# Design review: a minibinder against a Lachnospiraceae HPt domain

The site on this HPt domain-containing protein from Lachnospiraceae posed a mixed chemical problem. Its largely helical surface set methionines, leucines and side-chain-free glycines beside charged residues, so a binder had to cover nonpolar surface while leaving nearby charges paired or in water.

Target sequence: MSMVDELKELGANVDEAMQRFMNNAALYEKMLKKLPNMMKGKQVMEAIETGNIDGAIEIAHTLKGVLGNLSITPLYEAYTDIVALLRQNDMEKAKSILENSFPVEEKVAACIEKYQ

Starting design, a 94-residue minibinder: DEFEERLDRFIEELMEILDGIRDRNSEDLRRVERILAEFLAELSRRYEETDDPERRDEIEDILFLAFFLRYGLQDFRDNGDRTYFRFLREFFEQ

Computed backbone of the complex, before any changes:
Amino acid sequence: MSMVDELKELGANVDEAMQRFMNNAALYEKMLKKLPNMMKGKQVMEAIETGNIDGAIEIAHTLKGVLGNLSITPLYEAYTDIVALLRQNDMEKAKSILENSFPVEEKVAACIEKYQ
Amino acid sequence: DEFEERLDRFIEELMEILDGIRDRNSEDLRRVERILAEFLAELSRRYEETDDPERRDEIEDILFLAFFLRYGLQDFRDNGDRTYFRFLREFFEQ
Repeated sequence: MSMVDELKELGANVDEAMQRFMNNAALYEKMLKKLPNMMKGKQVMEAIETGNIDGAIEIAHTLKGVLGNLSITPLYEAYTDIVALLRQNDMEKAKSILENSFPVEEKVAACIEKYQ
Repeated sequence: DEFEERLDRFIEELMEILDGIRDRNSEDLRRVERILAEFLAELSRRYEETDDPERRDEIEDILFLAFFLRYGLQDFRDNGDRTYFRFLREFFEQ
């Protein structure tokens, strides 16, 4: 089972990724290997808890884009909601979604790191 | 080297065009998308032709940024959001 096959089981939209990465699974895997170092969900949480809401939005919005570009759909959807909720000043719902996403973030990162 | 000079010129041209784009349906946006598509194709070809691990790592980083910019251009076209343009500028300047 490949990295891409495992990520598909975790919810990655591999068909979308193939269109975006020129039907080159090896290239997609190389781009995925950059993701674990860019996962900053705990930094988003810290920014919320210290009252730096503009900083939290900036980090979360960047993560949304990175996850969307790599077609990690469940995390992309979570960060889309987190950004919207933070902009609405609904910190409790944003924190809840963020906390619920941590296990998925860990599984995605662990999957990619296994193939380093 | 010729590739690095072309890369530097591409980045400078791209940033200048992005600074000037105000309309998400403008011809400038279409021009940037076309330039980026051609650049991605060339980068991918060079990546496949390069055997030196250090050189491949450099090209991989550039490819990641180019793919992310393409995503950001799509987001600008769909939603009018320039946030990813600012992030990319900061990234290139580091």

All structures and outcomes here were computed, and none was measured in an experiment.

## 1. Phenylalanine 67 to isoleucine

Changing phenylalanine 67 to isoleucine put the design behind in the prediction. From binder helix 3, the ring had lain against target Phe21, Met22, Leu27 and Met31. Isoleucine reached only Phe21 and Arg20, and binder Arg70 lost its hydrogen bond to the Arg20 backbone. The shorter side chain probably could not span this hydrophobic patch. The starting design remained the current lead.

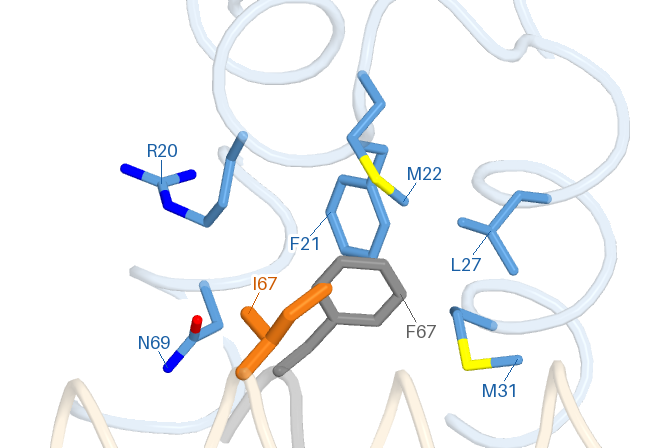
Phenylalanine 67 to isoleucine, with the old side chain gray, the new one orange, and target residues including Phe21, Met22, Leu27 and Met31 blue. Dashes in these pictures mark polar contacts in a single prediction; the discussion ignores those that don't recur across predictions.

## 2. Arginine 70 to glutamate, tyrosine 84 to threonine

This mutant paired arginine 70 to glutamate with tyrosine 84 to threonine and was predicted to bind far worse. Arg70 had hydrogen-bonded to the target backbone at Arg20, and Tyr84, on helix 4, at His61 and Gly65. The mutant could not be placed reliably, so the damage could not be traced to either change. Both were dropped.

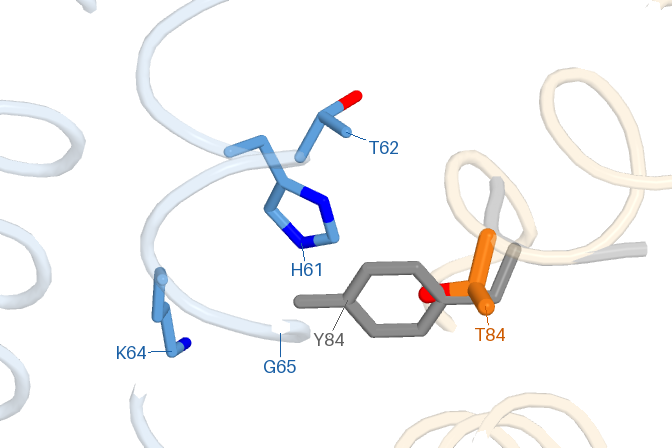
Tyrosine 84 to threonine, beside target His61, Thr62, Lys64 and Gly65.

## 3. Tyrosine 47 to glutamate

With tyrosine 47 changed to glutamate, the design came out ahead in the prediction. The tyrosine, on helix 2, had only grazed target Lys30, whereas glutamate lay against it and formed a salt bridge. That charge pairing probably outweighed a lost contact between binder Phe67 and target Met22. This mutant became the current lead.

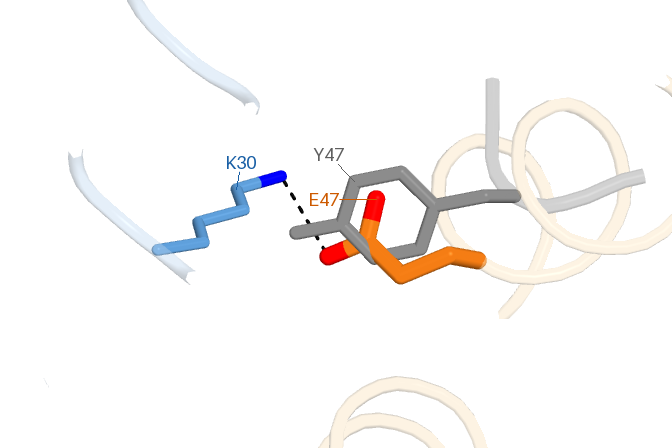
Tyrosine 47 to glutamate, beside target Lys30.

## 4. Tyrosine 71 to tryptophan

Changing tyrosine 71 to tryptophan made predicted binding far worse. Tyr71, on helix 3, had covered target Gly65, Gly68 and Asn69, where the glycines let a ring approach the backbone closely. The larger indole may not have fitted, although no dependable model of the complex emerged to show this. Tyrosine stayed.

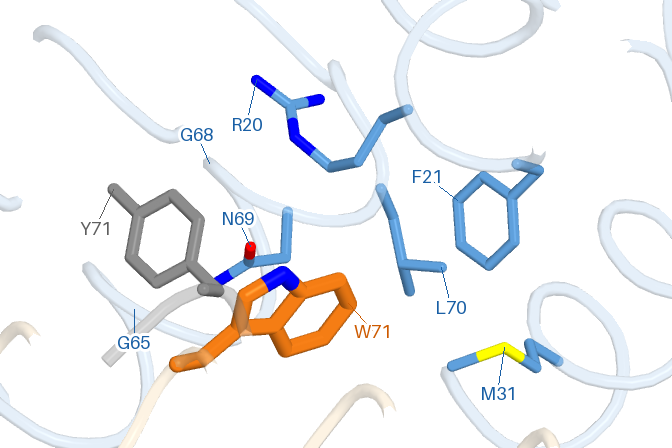
Tyrosine 71 to tryptophan, near target Gly65, Gly68 and Asn69.

## 5. Threonine 83 to histidine

The threonine 83 to histidine mutant was predicted to bind better. On helix 4, threonine had touched only target His61. Histidine kept that contact, reached Glu58 and hydrogen-bonded to Thr62, suggesting that a longer polar side chain suited this polar stretch of the target. The change was carried forward.

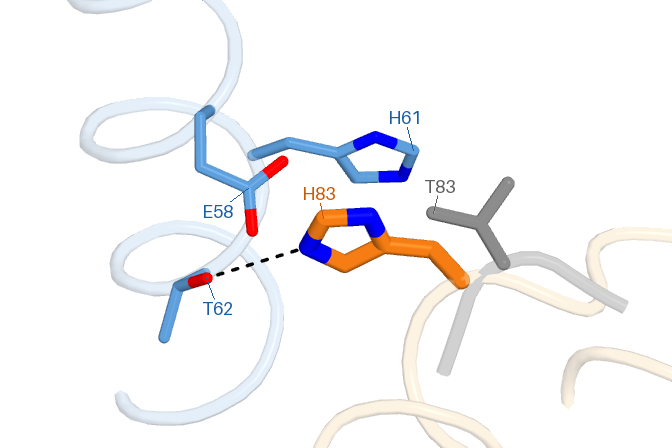
Threonine 83 to histidine, with target Glu58, His61 and Thr62.

## 6. Phenylalanine 67 to tyrosine, phenylalanine 68 to isoleucine, tyrosine 84 to methionine

Together, phenylalanine 67 to tyrosine, phenylalanine 68 to isoleucine and tyrosine 84 to methionine fell far behind in the prediction. Phe67 had occupied the hydrophobic patch, Phe68 had rested on target Gly65 and Val66, and Tyr84 had bonded to the target backbone. With no credible bound arrangement, their separate effects stayed unknown. None of the changes was kept.

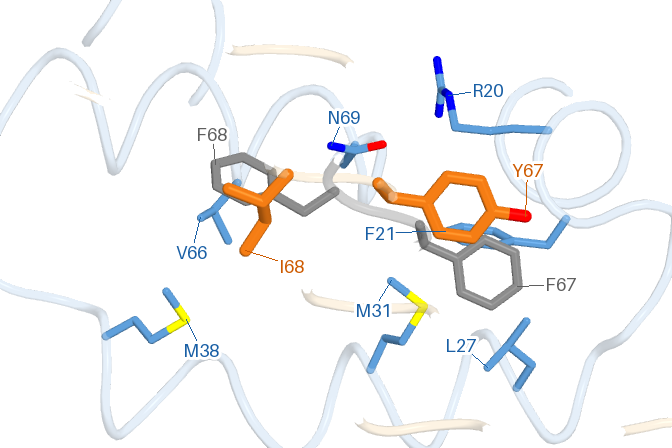
Phenylalanine 67 to tyrosine and phenylalanine 68 to isoleucine, near target Phe21, Leu27, Met31 and Val66.

## 7. Aspartate 23 to threonine

Changing aspartate 23 to threonine left the prediction about level. Neither side chain at this binder loop position made lasting contact with the target, which probably explained the indifference. The current lead stood.

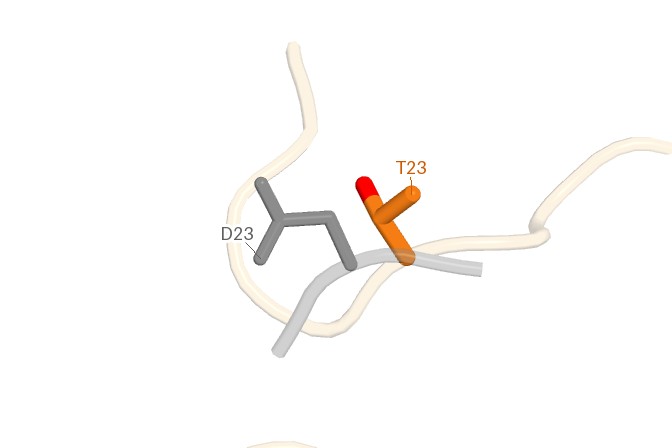
Aspartate 23 to threonine, with no target residue near enough to draw.

## 8. Phenylalanine 67 to glutamine, tyrosine 84 to glycine

Combining phenylalanine 67 to glutamine with tyrosine 84 to glycine gave far worse predicted binding. Glutamine offered a polar amide to the hydrophobic patch, and glycine removed the ring that had met target His61 and Gly65. Either could have hurt, but the binder's placement was too uncertain to tell. Both were discarded.

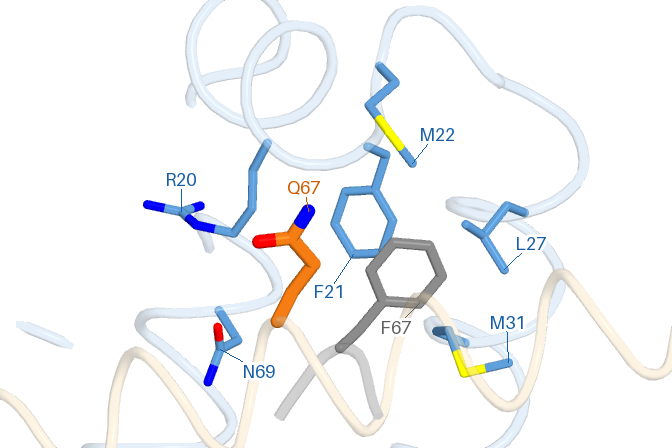
Phenylalanine 67 to glutamine, near target Phe21, Met22, Leu27 and Met31.

## 9. Alanine 41 to glutamine, phenylalanine 87 to valine, leucine 88 to valine

A mutant carrying alanine 41 to glutamine, phenylalanine 87 to valine and leucine 88 to valine moved ahead in the prediction. Gln41, on helix 2, brushed target Met22. On helix 4, Val87 retained the contact with target Thr62, while position 88 stayed off the interface. Binder Phe91 newly reached target Met38, perhaps because smaller neighbours let it settle closer. No single change could be credited, and all three entered the current lead.

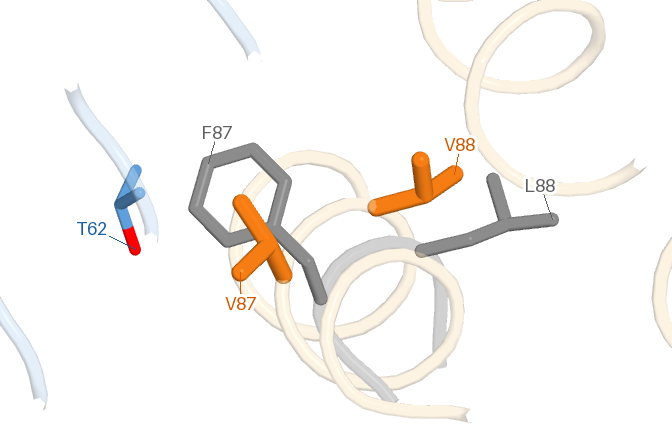
Phenylalanine 87 to valine and leucine 88 to valine, with target Thr62.

## 10. Serine 44 to aspartate

Predicted binding hardly moved when serine 44 was changed to aspartate. Serine, on helix 2, had skimmed target Met22 and Leu27. Aspartate sat more firmly on Met22, but binder Glu60 and Arg70 stopped packing against target Lys30 and Arg20, respectively. These shifts may have cancelled out, and serine was retained.

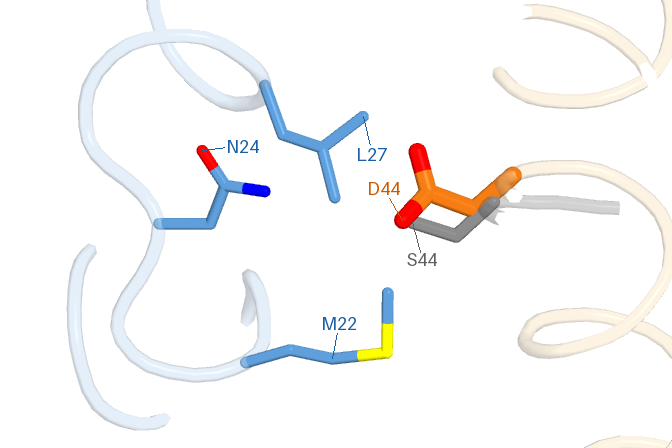
Serine 44 to aspartate, beside target Met22, Asn24 and Leu27.

## 11. Glutamate 60 to alanine

Glutamate 60 to alanine roughly tied with the current lead in the prediction. Alanine still touched target Lys30 from helix 3, so the carboxylate seemed dispensable, possibly because binder Glu47 already paired with that lysine. The change was not adopted.

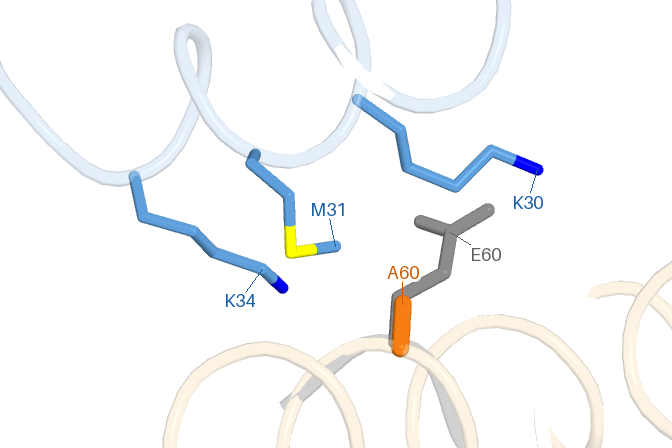
Glutamate 60 to alanine, near target Lys30, Met31 and Lys34.

## 12. Phenylalanine 64 to lysine

The phenylalanine 64 to lysine mutant was predicted to bind about as well as the current lead. This helix 3 ring had contacted target Met31, Lys34, Met38 and Leu70, of which lysine kept only Lys34. Binder Leu40 gained contact with target Met22, while binder Asp57 lost a salt bridge to Lys34. The contacts did not explain why so much lost packing was tolerated. Phenylalanine stayed.

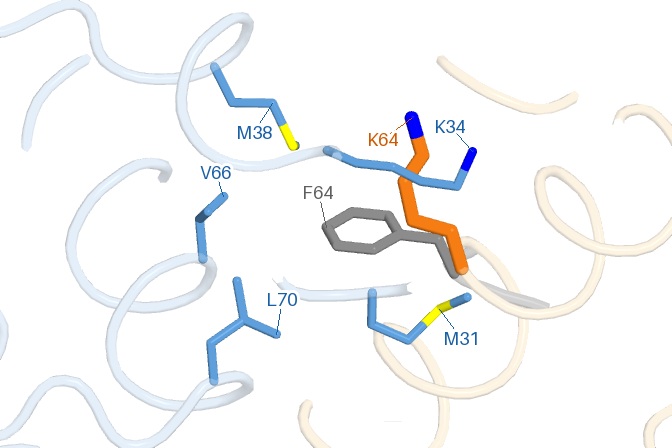
Phenylalanine 64 to lysine, among target Met31, Lys34, Met38 and Leu70.

## 13. Glutamate 60 to glycine

Changing glutamate 60 to glycine made no clear difference to the prediction. Glycine gave up target Lys30 and only brushed Met31 and Lys34. As with alanine, this implied that the side chain contributed little. The current lead was unchanged.

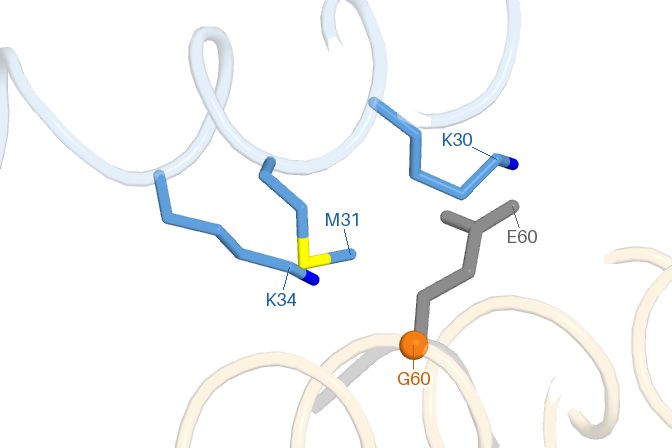
Glutamate 60 to glycine, near target Lys30, Met31 and Lys34.

## 14. Leucine 63 to alanine, tyrosine 84 to tryptophan, phenylalanine 91 to leucine

Leucine 63 to alanine, tyrosine 84 to tryptophan and phenylalanine 91 to leucine together came out far behind in the prediction. Leu63 and Phe91 had covered target Met31 and Met38, respectively. Trimming them may have cost packing, and tryptophan may have disrupted Tyr84's bonds to the target backbone, but no trustworthy complex was available to check. All three were dropped.

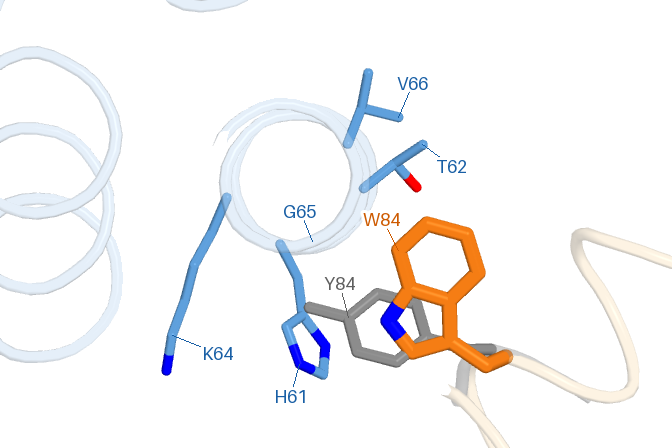
Tyrosine 84 to tryptophan, near target His61, Thr62 and Gly65.

## 15. Glutamate 47 to methionine, leucine 63 to valine, tyrosine 84 to phenylalanine

With glutamate 47 to methionine, leucine 63 to valine and tyrosine 84 to phenylalanine, the design was predicted to bind worse. Each position kept its packing partners, but the salt bridge to target Lys30 and the backbone hydrogen bonds to target His61 and Gly65 disappeared. Those polar losses were a plausible cause, though binder Phe67 also slipped off target Met31. The mutant was set aside.

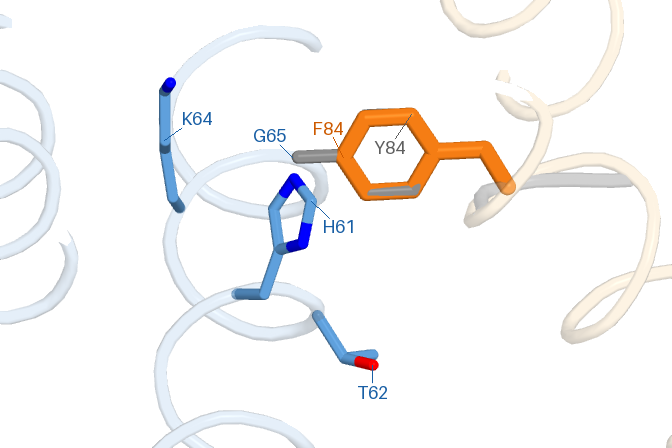
Tyrosine 84 to phenylalanine, near target His61, Thr62 and Gly65.

## 16. Glutamine 74 to aspartate, phenylalanine 92 to leucine

Changing glutamine 74 to aspartate and phenylalanine 92 to leucine put the design ahead in the prediction. Neither position, on helices 3 and 4 respectively, held contact with the target before or after. Elsewhere, binder Ser44 settled against target Met22 and binder Glu48 hydrogen-bonded to target Asn24. The benefit was presumably indirect and could not be assigned to either change. Both were kept.

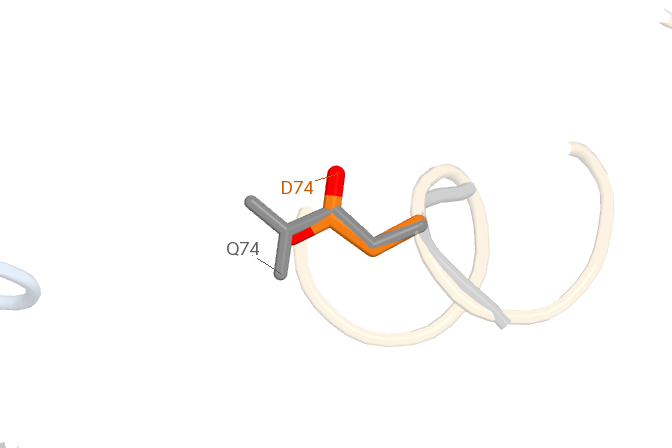
Glutamine 74 to aspartate, with no target residue near enough to draw.

## The final design

Mutant 16 was the best overall, with a confidently modelled interface and far better predicted binding than the start. Its new residues were Gln41, Glu47, Asp74, His83, Val87, Val88 and Leu92.

Final sequence: DEFEERLDRFIEELMEILDGIRDRNSEDLRRVERILAEFLQELSRREEETDDPERRDEIEDILFLAFFLRYGLDDFRDNGDRHYFRVVREFLEQ

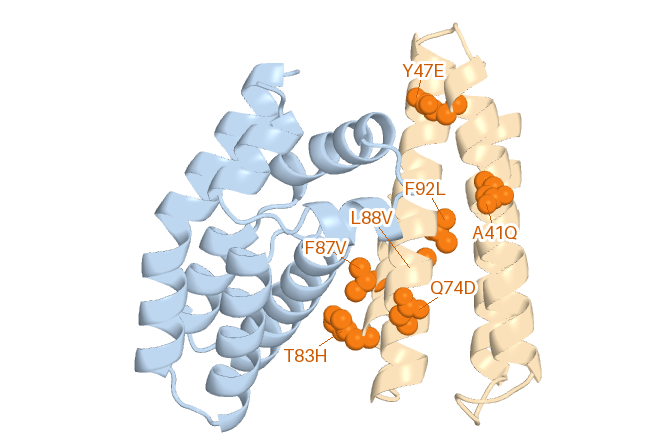
The whole final complex, with the target pale blue, the binder pale orange and side chains that differ from the start as orange spheres.

## What this target wants from a binder

The predictions favored an aromatic centre on the binder: phenylalanine at 67 for the patch around target Phe21 and Met31, and tyrosine at 71 over target Gly65 and Gly68. Tyrosine also appeared preferred at 84, bonding to the target backbone. Every mutant that replaced it fell behind, although each carried other changes too.

Around that centre, the predictions favored matched polar partners, namely glutamate at 47 for target Lys30 and histidine at 83 for target Thr62. Valine sufficed at 87 alongside its companion changes. Binder positions 23, 44, 60 and even the well-packed 64 tolerated what was tried. The changes to avoid, on this computed evidence, were shrinking the ring at 67 to an aliphatic side chain, enlarging the ring at 71, and stripping the polar groups from 47 and 84.